# Fitting a minibinder to a response regulator receiver

How does a small helical protein cover a greasy patch with charges all around it? That was the problem posed by our target, a response regulator receiver from Cytophagales, where a helix bearing leucines, a phenylalanine and a methionine lay among acidic and basic side chains. Every structure and outcome here was computed, and none was measured.

The target sequence: MTSKVILLVDDDPLFLMLTRKLLEDQTYLQRIDVLSSAEELIRYFQELRATGASFPHAVFIDIDMPLMSGLELAEQIHADFLRQQPQTKLFILSSSISQRDRQTAENLQSVAGYMEKPLLPDKLKEALGMEKRQPGDRDFINRPAKHHWLPF

The starting binder, 72 residues long: MDEWDEVEEELEQLIKHFAGEDPELKELIEEVLKEFRKLRREAEESGSEEAKRRVRRFIRRYLGFVRYIAER

A model of the two together, with the target as the first chain:
Amino acid sequence: MTSKVILLVDDDPLFLMLTRKLLEDQTYLQRIDVLSSAEELIRYFQELRATGASFPHAVFIDIDMPLMSGLELAEQIHADFLRQQPQTKLFILSSSISQRDRQTAENLQSVAGYMEKPLLPDKLKEALGMEKRQPGDRDFINRPAKHHWLPF
Amino acid sequence: MDEWDEVEEELEQLIKHFAGEDPELKELIEEVLKEFRKLRREAEESGSEEAKRRVRRFIRRYLGFVRYIAER
């Protein structure tokens, strides 16, 4: 079984830490790399290219990055690094789905998908091409608390 | 603001629950509560609709996220 490496790019450190915690039990993940800026992302790929190291299987870029949108960053990274790495898939994450941004992302060759935060385990497997079953589409934000420490 | 009081109470309950079971998760929820309180103070001090929207956006973004992790 091939272990997977994914890369998360988001300037919100709380989101990054919560996402790593959410995904910690996904045993197929060899590593989750996290980066907080466009500059860090560019250096990350420059180093991979310079050393000949393997690229991540998927890259998830927040749409609302400082100084440039995640869509602009995705195009730059694809043009500069990922055309020679067809196994690396690039996704845009958004905390609020916009039809305009979805249409823009779906029209870019550089972007494999546009997804709502958080990056749920089932959606990650789908993005990596690992799962065929359809998880429920229920909005987890509206679920009532079900644990004894969270009274209703 | 009854809703915002309920959010803080829920986060505090989760912090107490995970203190002995998952100290890393407890610390993450503490950071969520700290940021919520900051945004809440800003909204209460300014009264502006922009500041209130930031609180509602934060709740939408993070409360469900925390609940999801806590329930798994």

Each step was built on the best design so far, the reference, and compared with it. Substitutions were always in the binder, and the partners they touched were always in the target.

## The charged rim and the Leu14 patch

We began with arginine 72 to aspartate. This terminal arginine formed salt bridges with target Glu24 and Asp25 and a hydrogen bond to the Lys21 backbone. Predicted binding was weaker. The aspartate found no steady partner, probably because a short acid was ill suited to an acidic rim.

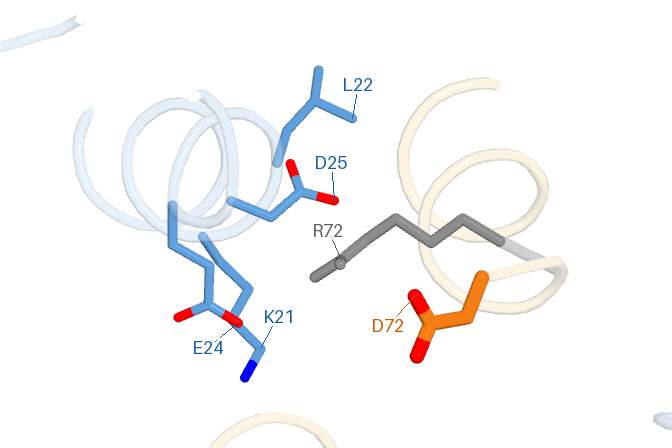
Arginine 72 (gray) to aspartate (orange), with target Lys21, Leu22, Glu24 and Asp25 in blue. Here and below, any dashes link polar atoms that lie close in one sampled model; only those that persist from model to model count as bonds in the text.

Next came valine 32 to tryptophan and alanine 70 to tryptophan. The valine had rested on target Leu14, the alanine on Trp149. Predicted affinity decreased sharply. Trp32 reached Leu14 and Leu18, but Trp70 only grazed Trp149, the binder shifted, and its Tyr62 lost a hydrogen bond to Asp12. The added bulk may have disturbed the fit.

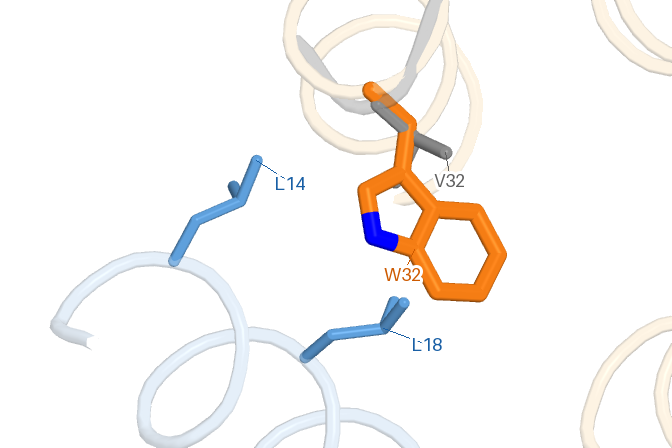
Valine 32 to tryptophan near target Leu14 and Leu18, with the old binder overlaid on the new pose.

Glutamate 31 to methionine was paired with arginine 61 to valine. The glutamate had skimmed target Leu14, and the arginine Asp12 and Ser95. The calculation favored the pair, which became the reference. In a shifted pose, Met31 lay against Leu14 and Met17, Val61 met Ser95 and Lys117, and binder Arg60 bonded to the Ser95 backbone. Trading loosely engaged charges for nonpolar packing plausibly helped.

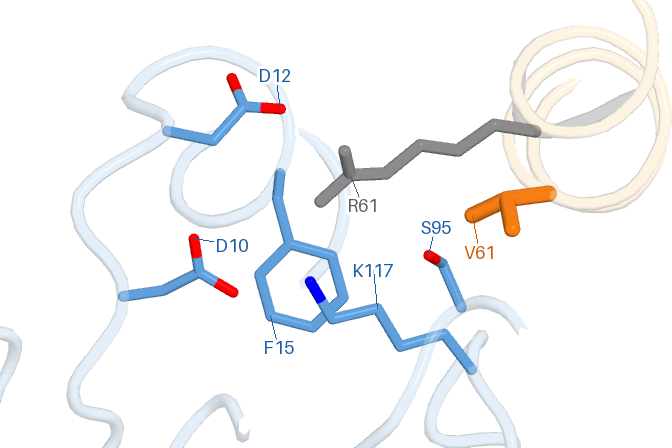
Arginine 61 to valine among target Asp12, Phe15, Ser95 and Lys117.

The following step combined methionine 1 to proline, tyrosine 62 to histidine and arginine 72 to lysine. Met1 had no steady partner, Arg72 held the rim, and Tyr62 bonded to target Asp12 while covering Leu14, Phe15 and Leu18. Predicted affinity was lower. Pro1 stayed unengaged, His62 kept Asp12 but lost Phe15, and Lys72 scarcely reached Asp25. The missing rim bonds were a likely cost.

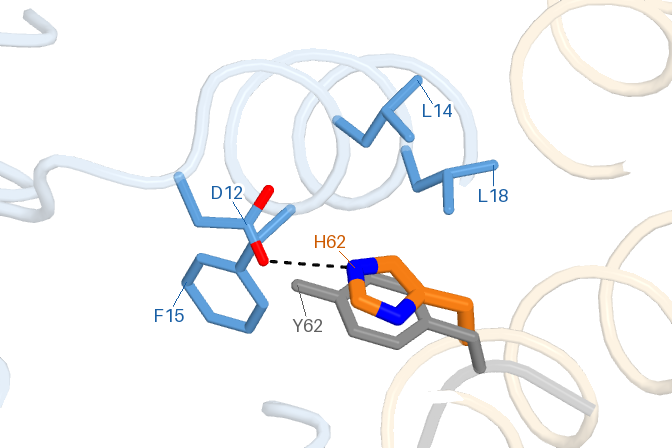
Tyrosine 62 to histidine beside target Asp12, Leu14, Phe15 and Leu18.

## The loops around Ser95 and Pro118

Then came arginine 57 to serine, tyrosine 68 to alanine and glutamate 71 to alanine. Arg57 had leaned on target Ser95 and Ser96, Tyr68 on Leu22, Leu120 and Pro121, and Glu71 on nothing consistently. Predicted binding was stronger, and all three were carried forward. Yet Ser57 and Ala68 made only glancing contacts, and Ala71 no lasting one. The contacts did not explain the gain.

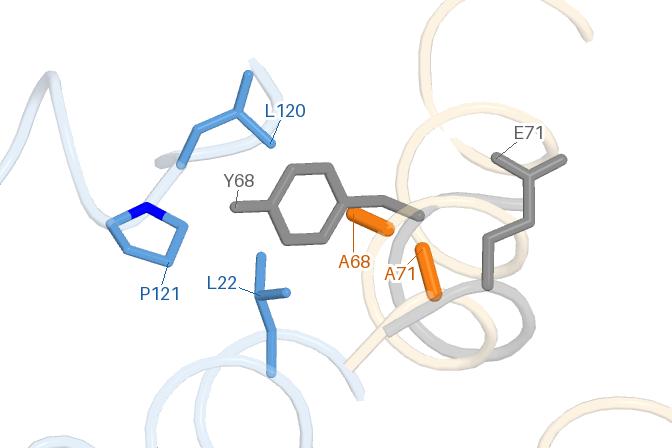
Tyrosine 68 to alanine and glutamate 71 to alanine, with target Leu22, Leu120 and Pro121.

Valine 61 to leucine lengthened the side chain against target Ser95 and Lys117. This was predicted to be neutral, so valine stayed. Leucine kept Lys117 and exchanged Ser95 for Pro118, apparently an even trade.

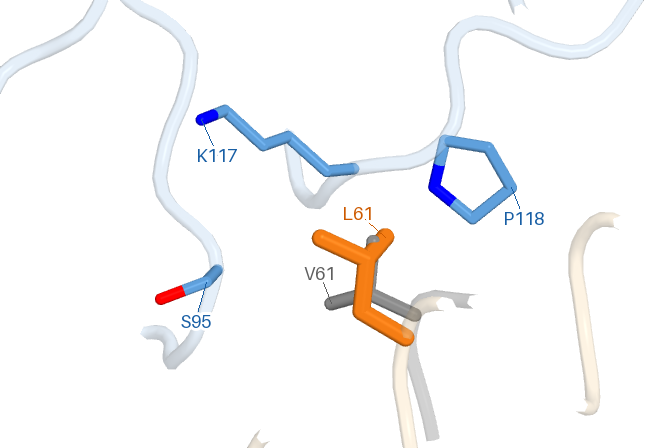
Valine 61 to leucine near target Ser95, Lys117 and Pro118.

Valine 32 to proline came with arginine 60 to leucine. Val32 had touched target Leu14, while Arg60 bonded to the Ser95 backbone and paired with Glu116. Predicted affinity was much lower. Both replacements made only faint contact. Leucine could not supply those polar bonds, and proline probably strained the binder's second helix, so either could have been responsible.

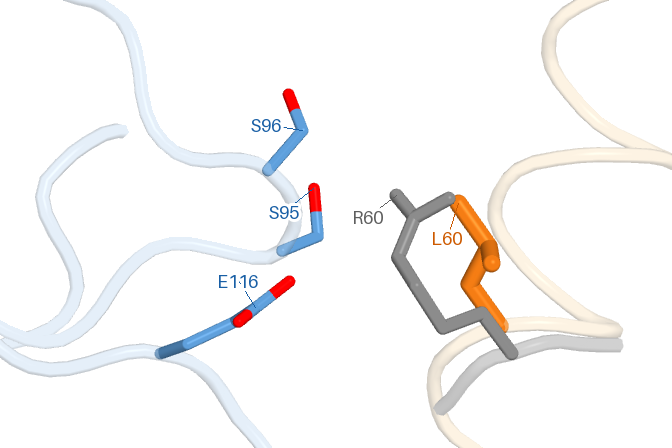
Arginine 60 to leucine facing target Ser95, Ser96 and Glu116.

## Along the target helix

Another step took aspartate 22 to glycine, glutamate 24 to methionine and isoleucine 69 to valine. Both acids had formed salt bridges with target Lys21, and the isoleucine touched Lys21 and Leu22. The calculation strongly disfavored the set. Both bridges vanished, and Val69 retained only Leu22, suggesting that the grip around Lys21 mattered.

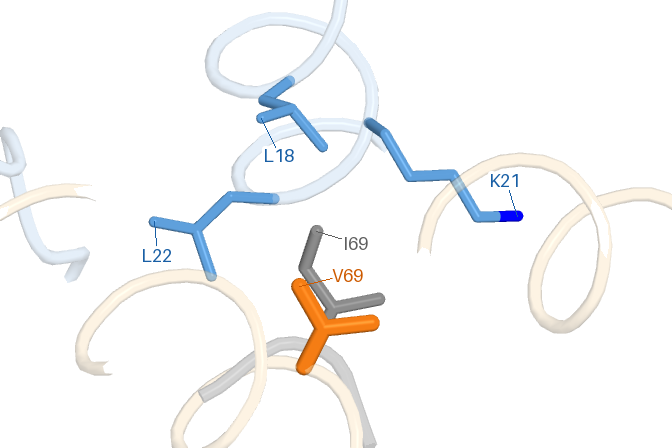
Isoleucine 69 to valine beside target Leu18, Lys21 and Leu22.

Leucine 28 to methionine, methionine 31 to asparagine and arginine 72 to methionine followed. Leu28 had covered target Met17, Leu18 and Lys21, Met31 had covered Leu14 and Met17, and Arg72 had engaged Lys21 and Glu24. Predicted affinity decreased. Met28 kept the same partners, but Asn31 hardly reached Leu14, and Met72 exchanged polar bonds for contact with Leu22. Those two losses seemed the likelier causes.

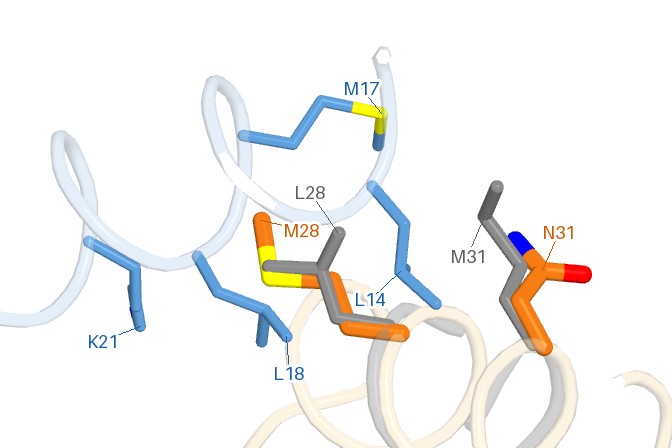
Leucine 28 to methionine and methionine 31 to asparagine, with target Leu14, Met17, Leu18 and Lys21.

Next were tyrosine 62 to phenylalanine, isoleucine 69 to methionine and arginine 72 to tryptophan. The originals had supplied, respectively, the bond to target Asp12, packing against Lys21 and Leu22, and the rim bonds. The combination was predicted to be deleterious. Phe62 and Met69 preserved the packing, but the Asp12 bond went with the hydroxyl, and Trp72 left the rim for Trp149. Packing apparently did not replace polar bonds.

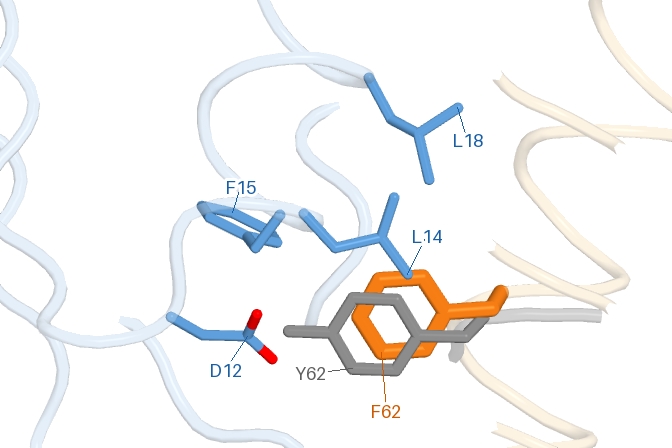
Tyrosine 62 to phenylalanine near target Asp12, Leu14, Phe15 and Leu18.

Leucine 25 to tyrosine accompanied methionine 31 to isoleucine and tyrosine 62 to glutamate. Leu25 had touched target Lys21, Met31 had spanned Leu14 and Met17, and Tyr62 had joined Asp12 to the nonpolar patch. Predicted binding was weaker. Tyr25 kept Lys21, Ile31 lost Met17, and Glu62 packed only against Leu18 while sitting near Asp12. Charge repulsion and thinner packing probably both contributed.

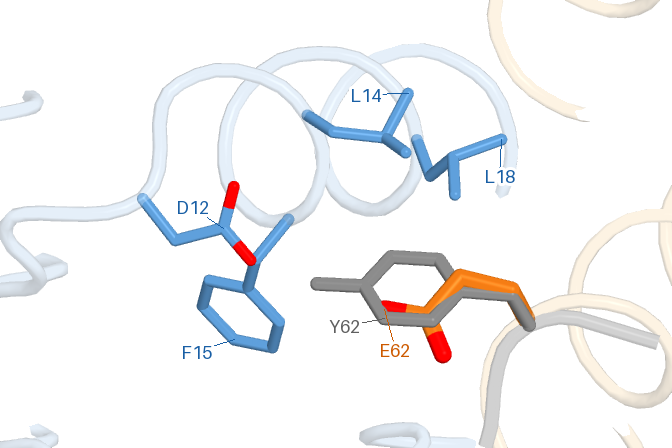
Tyrosine 62 to glutamate with target Asp12, Leu14, Phe15 and Leu18.

Phenylalanine 65 to leucine altered a central residue that touched target Phe15, Leu18, Thr19, Leu22 and Pro118. Predicted affinity increased, giving a new reference. Leucine kept only Phe15, Leu18 and Pro118, but its binder neighbors gained contacts: Val61 with Phe15, Ala68 with Leu22, and Ile69 with Leu18. The smaller side chain seemingly let the surrounding helix settle closer.

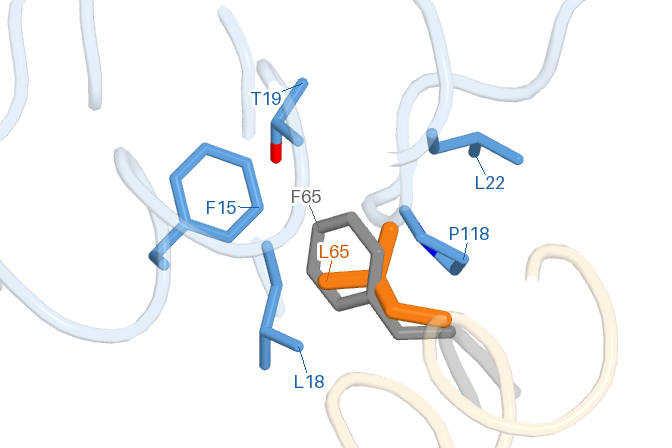
Phenylalanine 65 to leucine among target Phe15, Leu18, Thr19, Leu22 and Pro118.

## The edges at Asp25, Lys21 and Asp12

Arginine 72 to histidine replaced a residue then bonded to the target's Lys21 backbone and paired with Asp25. Predicted affinity was essentially unchanged, and arginine remained. Histidine made a hydrogen bond to Asp25, which suggested that a polar link to the rim could suffice without a salt bridge.

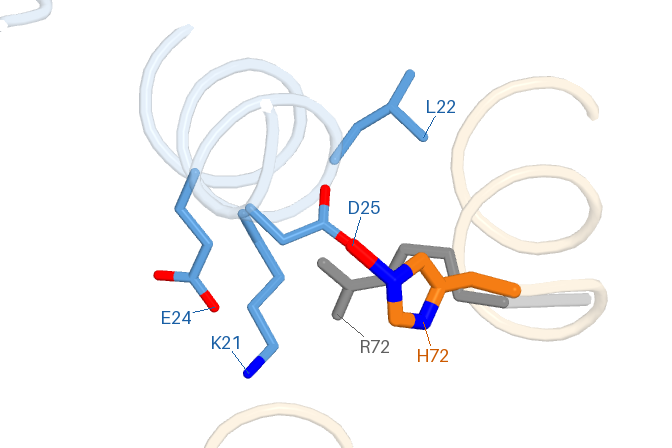
Arginine 72 to histidine beside target Lys21, Leu22, Glu24 and Asp25.

Glutamate 24 to leucine, leucine 28 to phenylalanine and valine 61 to histidine came together. The glutamate had paired with target Lys21, the leucine touched Met17, Leu18 and Lys21, and the valine touched Phe15, Ser95 and Lys117. Predicted binding was far weaker. Leu24 and Phe28 both let go of Lys21, while His61 gained a bond to the Ser95 backbone but lost Phe15. Releasing Lys21 was again a plausible cause, though not an isolated one.

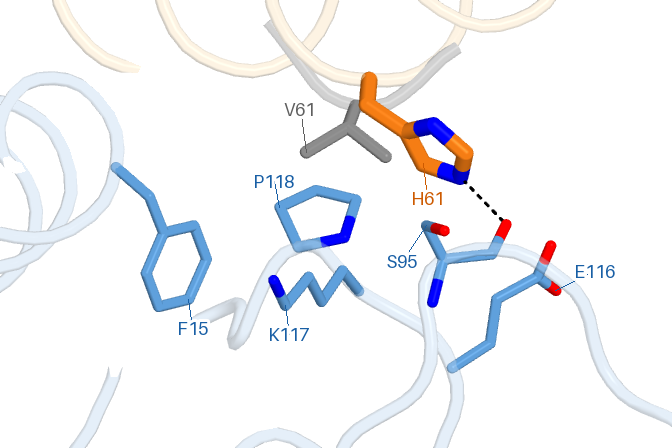
Valine 61 to histidine near target Phe15, Ser95, Glu116 and Lys117.

Then came aspartate 22 to phenylalanine, methionine 31 to glycine and tyrosine 62 to tryptophan. The aspartate had paired with target Lys21, the methionine covered Leu14 and Met17, and the tyrosine bonded to Asp12. This set was predicted to be highly deleterious. Phe22 disengaged, binder Glu24 also lost its Lys21 bridge, Gly31 offered almost no contact, and Trp62 kept the packing without the hydrogen bond. Several losses probably added up.

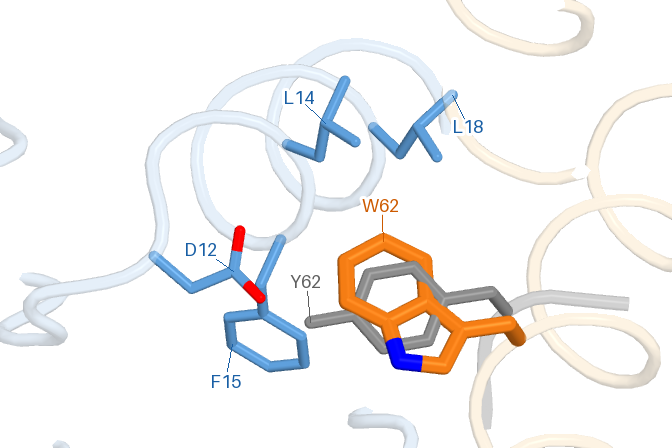
Tyrosine 62 to tryptophan against target Asp12, Leu14, Phe15 and Leu18.

Tyrosine 62 to histidine returned on its own, with the tyrosine still contacting target Asp12, Leu14, Phe15 and Leu18. It was predicted to be neutral, and the reference stood. Histidine lost Phe15 but kept the Asp12 bond, and binder Phe58 picked up Leu14. By inference, histidine's earlier companions, most likely Lys72, had caused that step's decline.

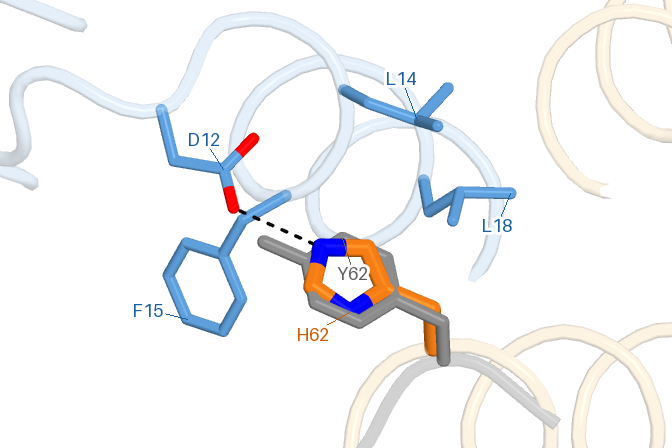
Tyrosine 62 to histidine with target Asp12, Leu14, Phe15 and Leu18.

Leucine 25 to glutamate was combined with arginine 60 to glutamine and tyrosine 62 to lysine. Leu25 had brushed target Lys21, Arg60 engaged Ser95 and Glu116, and Tyr62 held Asp12 and the nonpolar patch. Predicted affinity stayed about level, so none was adopted. Glu25 rested on Lys21, and Gln60 bonded to Glu116 and the Ser95 and Lys117 backbones. Lys62 paired with Asp12 while lying across Leu14, Phe15 and Leu18, apparently doing both of tyrosine's jobs.

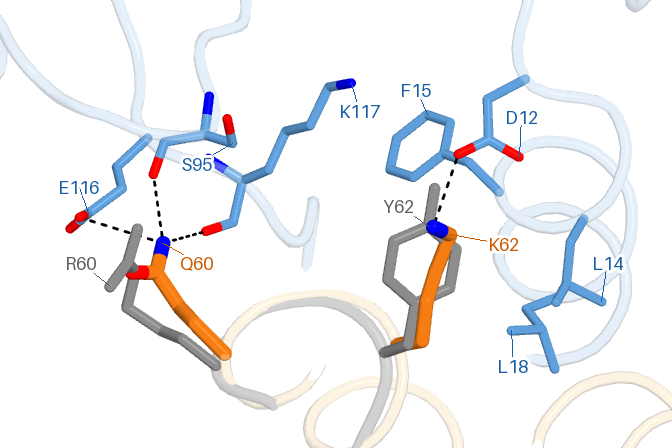
Tyrosine 62 to lysine and arginine 60 to glutamine, with target Asp12, Phe15, Ser95, Glu116 and Lys117.

## The interface as a whole

The best design carried glutamate 31 to methionine, arginine 57 to serine, arginine 61 to valine, phenylalanine 65 to leucine, tyrosine 68 to alanine and glutamate 71 to alanine. Its predicted binding was far stronger than the starting binder's, and its interface was modelled with confidence.

Its sequence: MDEWDEVEEELEQLIKHFAGEDPELKELIEMVLKEFRKLRREAEESGSEEAKRRVRSFIRVYLGLVRAIAAR

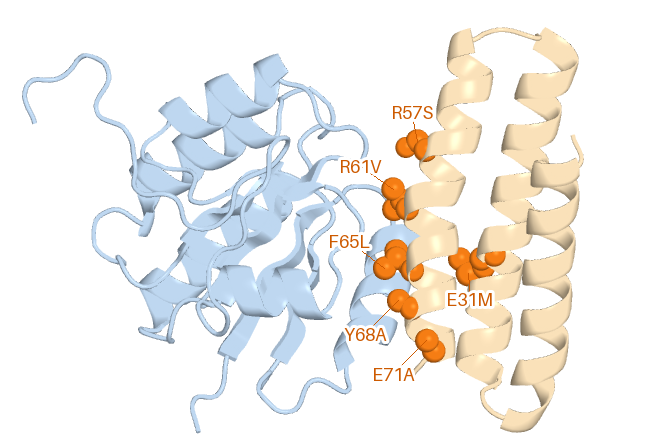
The final complex, with the target pale blue, the binder pale orange and side chains that differ from the start as orange spheres.

So what did this target want? The predictions favored a core of moderately sized nonpolar side chains: binder Leu28, Met31, Val32, Val61, Leu65 and Ile69, laid over the target helix from Leu14 to Leu22. Leucine was preferred to phenylalanine at 65, and small residues at 57, 68 and 71 were favored as a group.

Around that core, they favored matched polar partners. Binder acids at 22 and 24 held target Lys21, a hydrogen-bond donor at 60 met Ser95 and Glu116, and arginine or histidine at 72 reached the acidic rim. Position 62 did best with a side chain that both packed and bonded to Asp12: tyrosine, histidine or, alongside other substitutions, lysine.

An acid at 72 was disfavored on its own. The other warnings came from combined substitutions and were less certain, but the predictions argued against an acid at 62, tryptophan or proline at 32, shrinking position 31, and giving up the bonds to target Asp12, Lys21 or Glu116.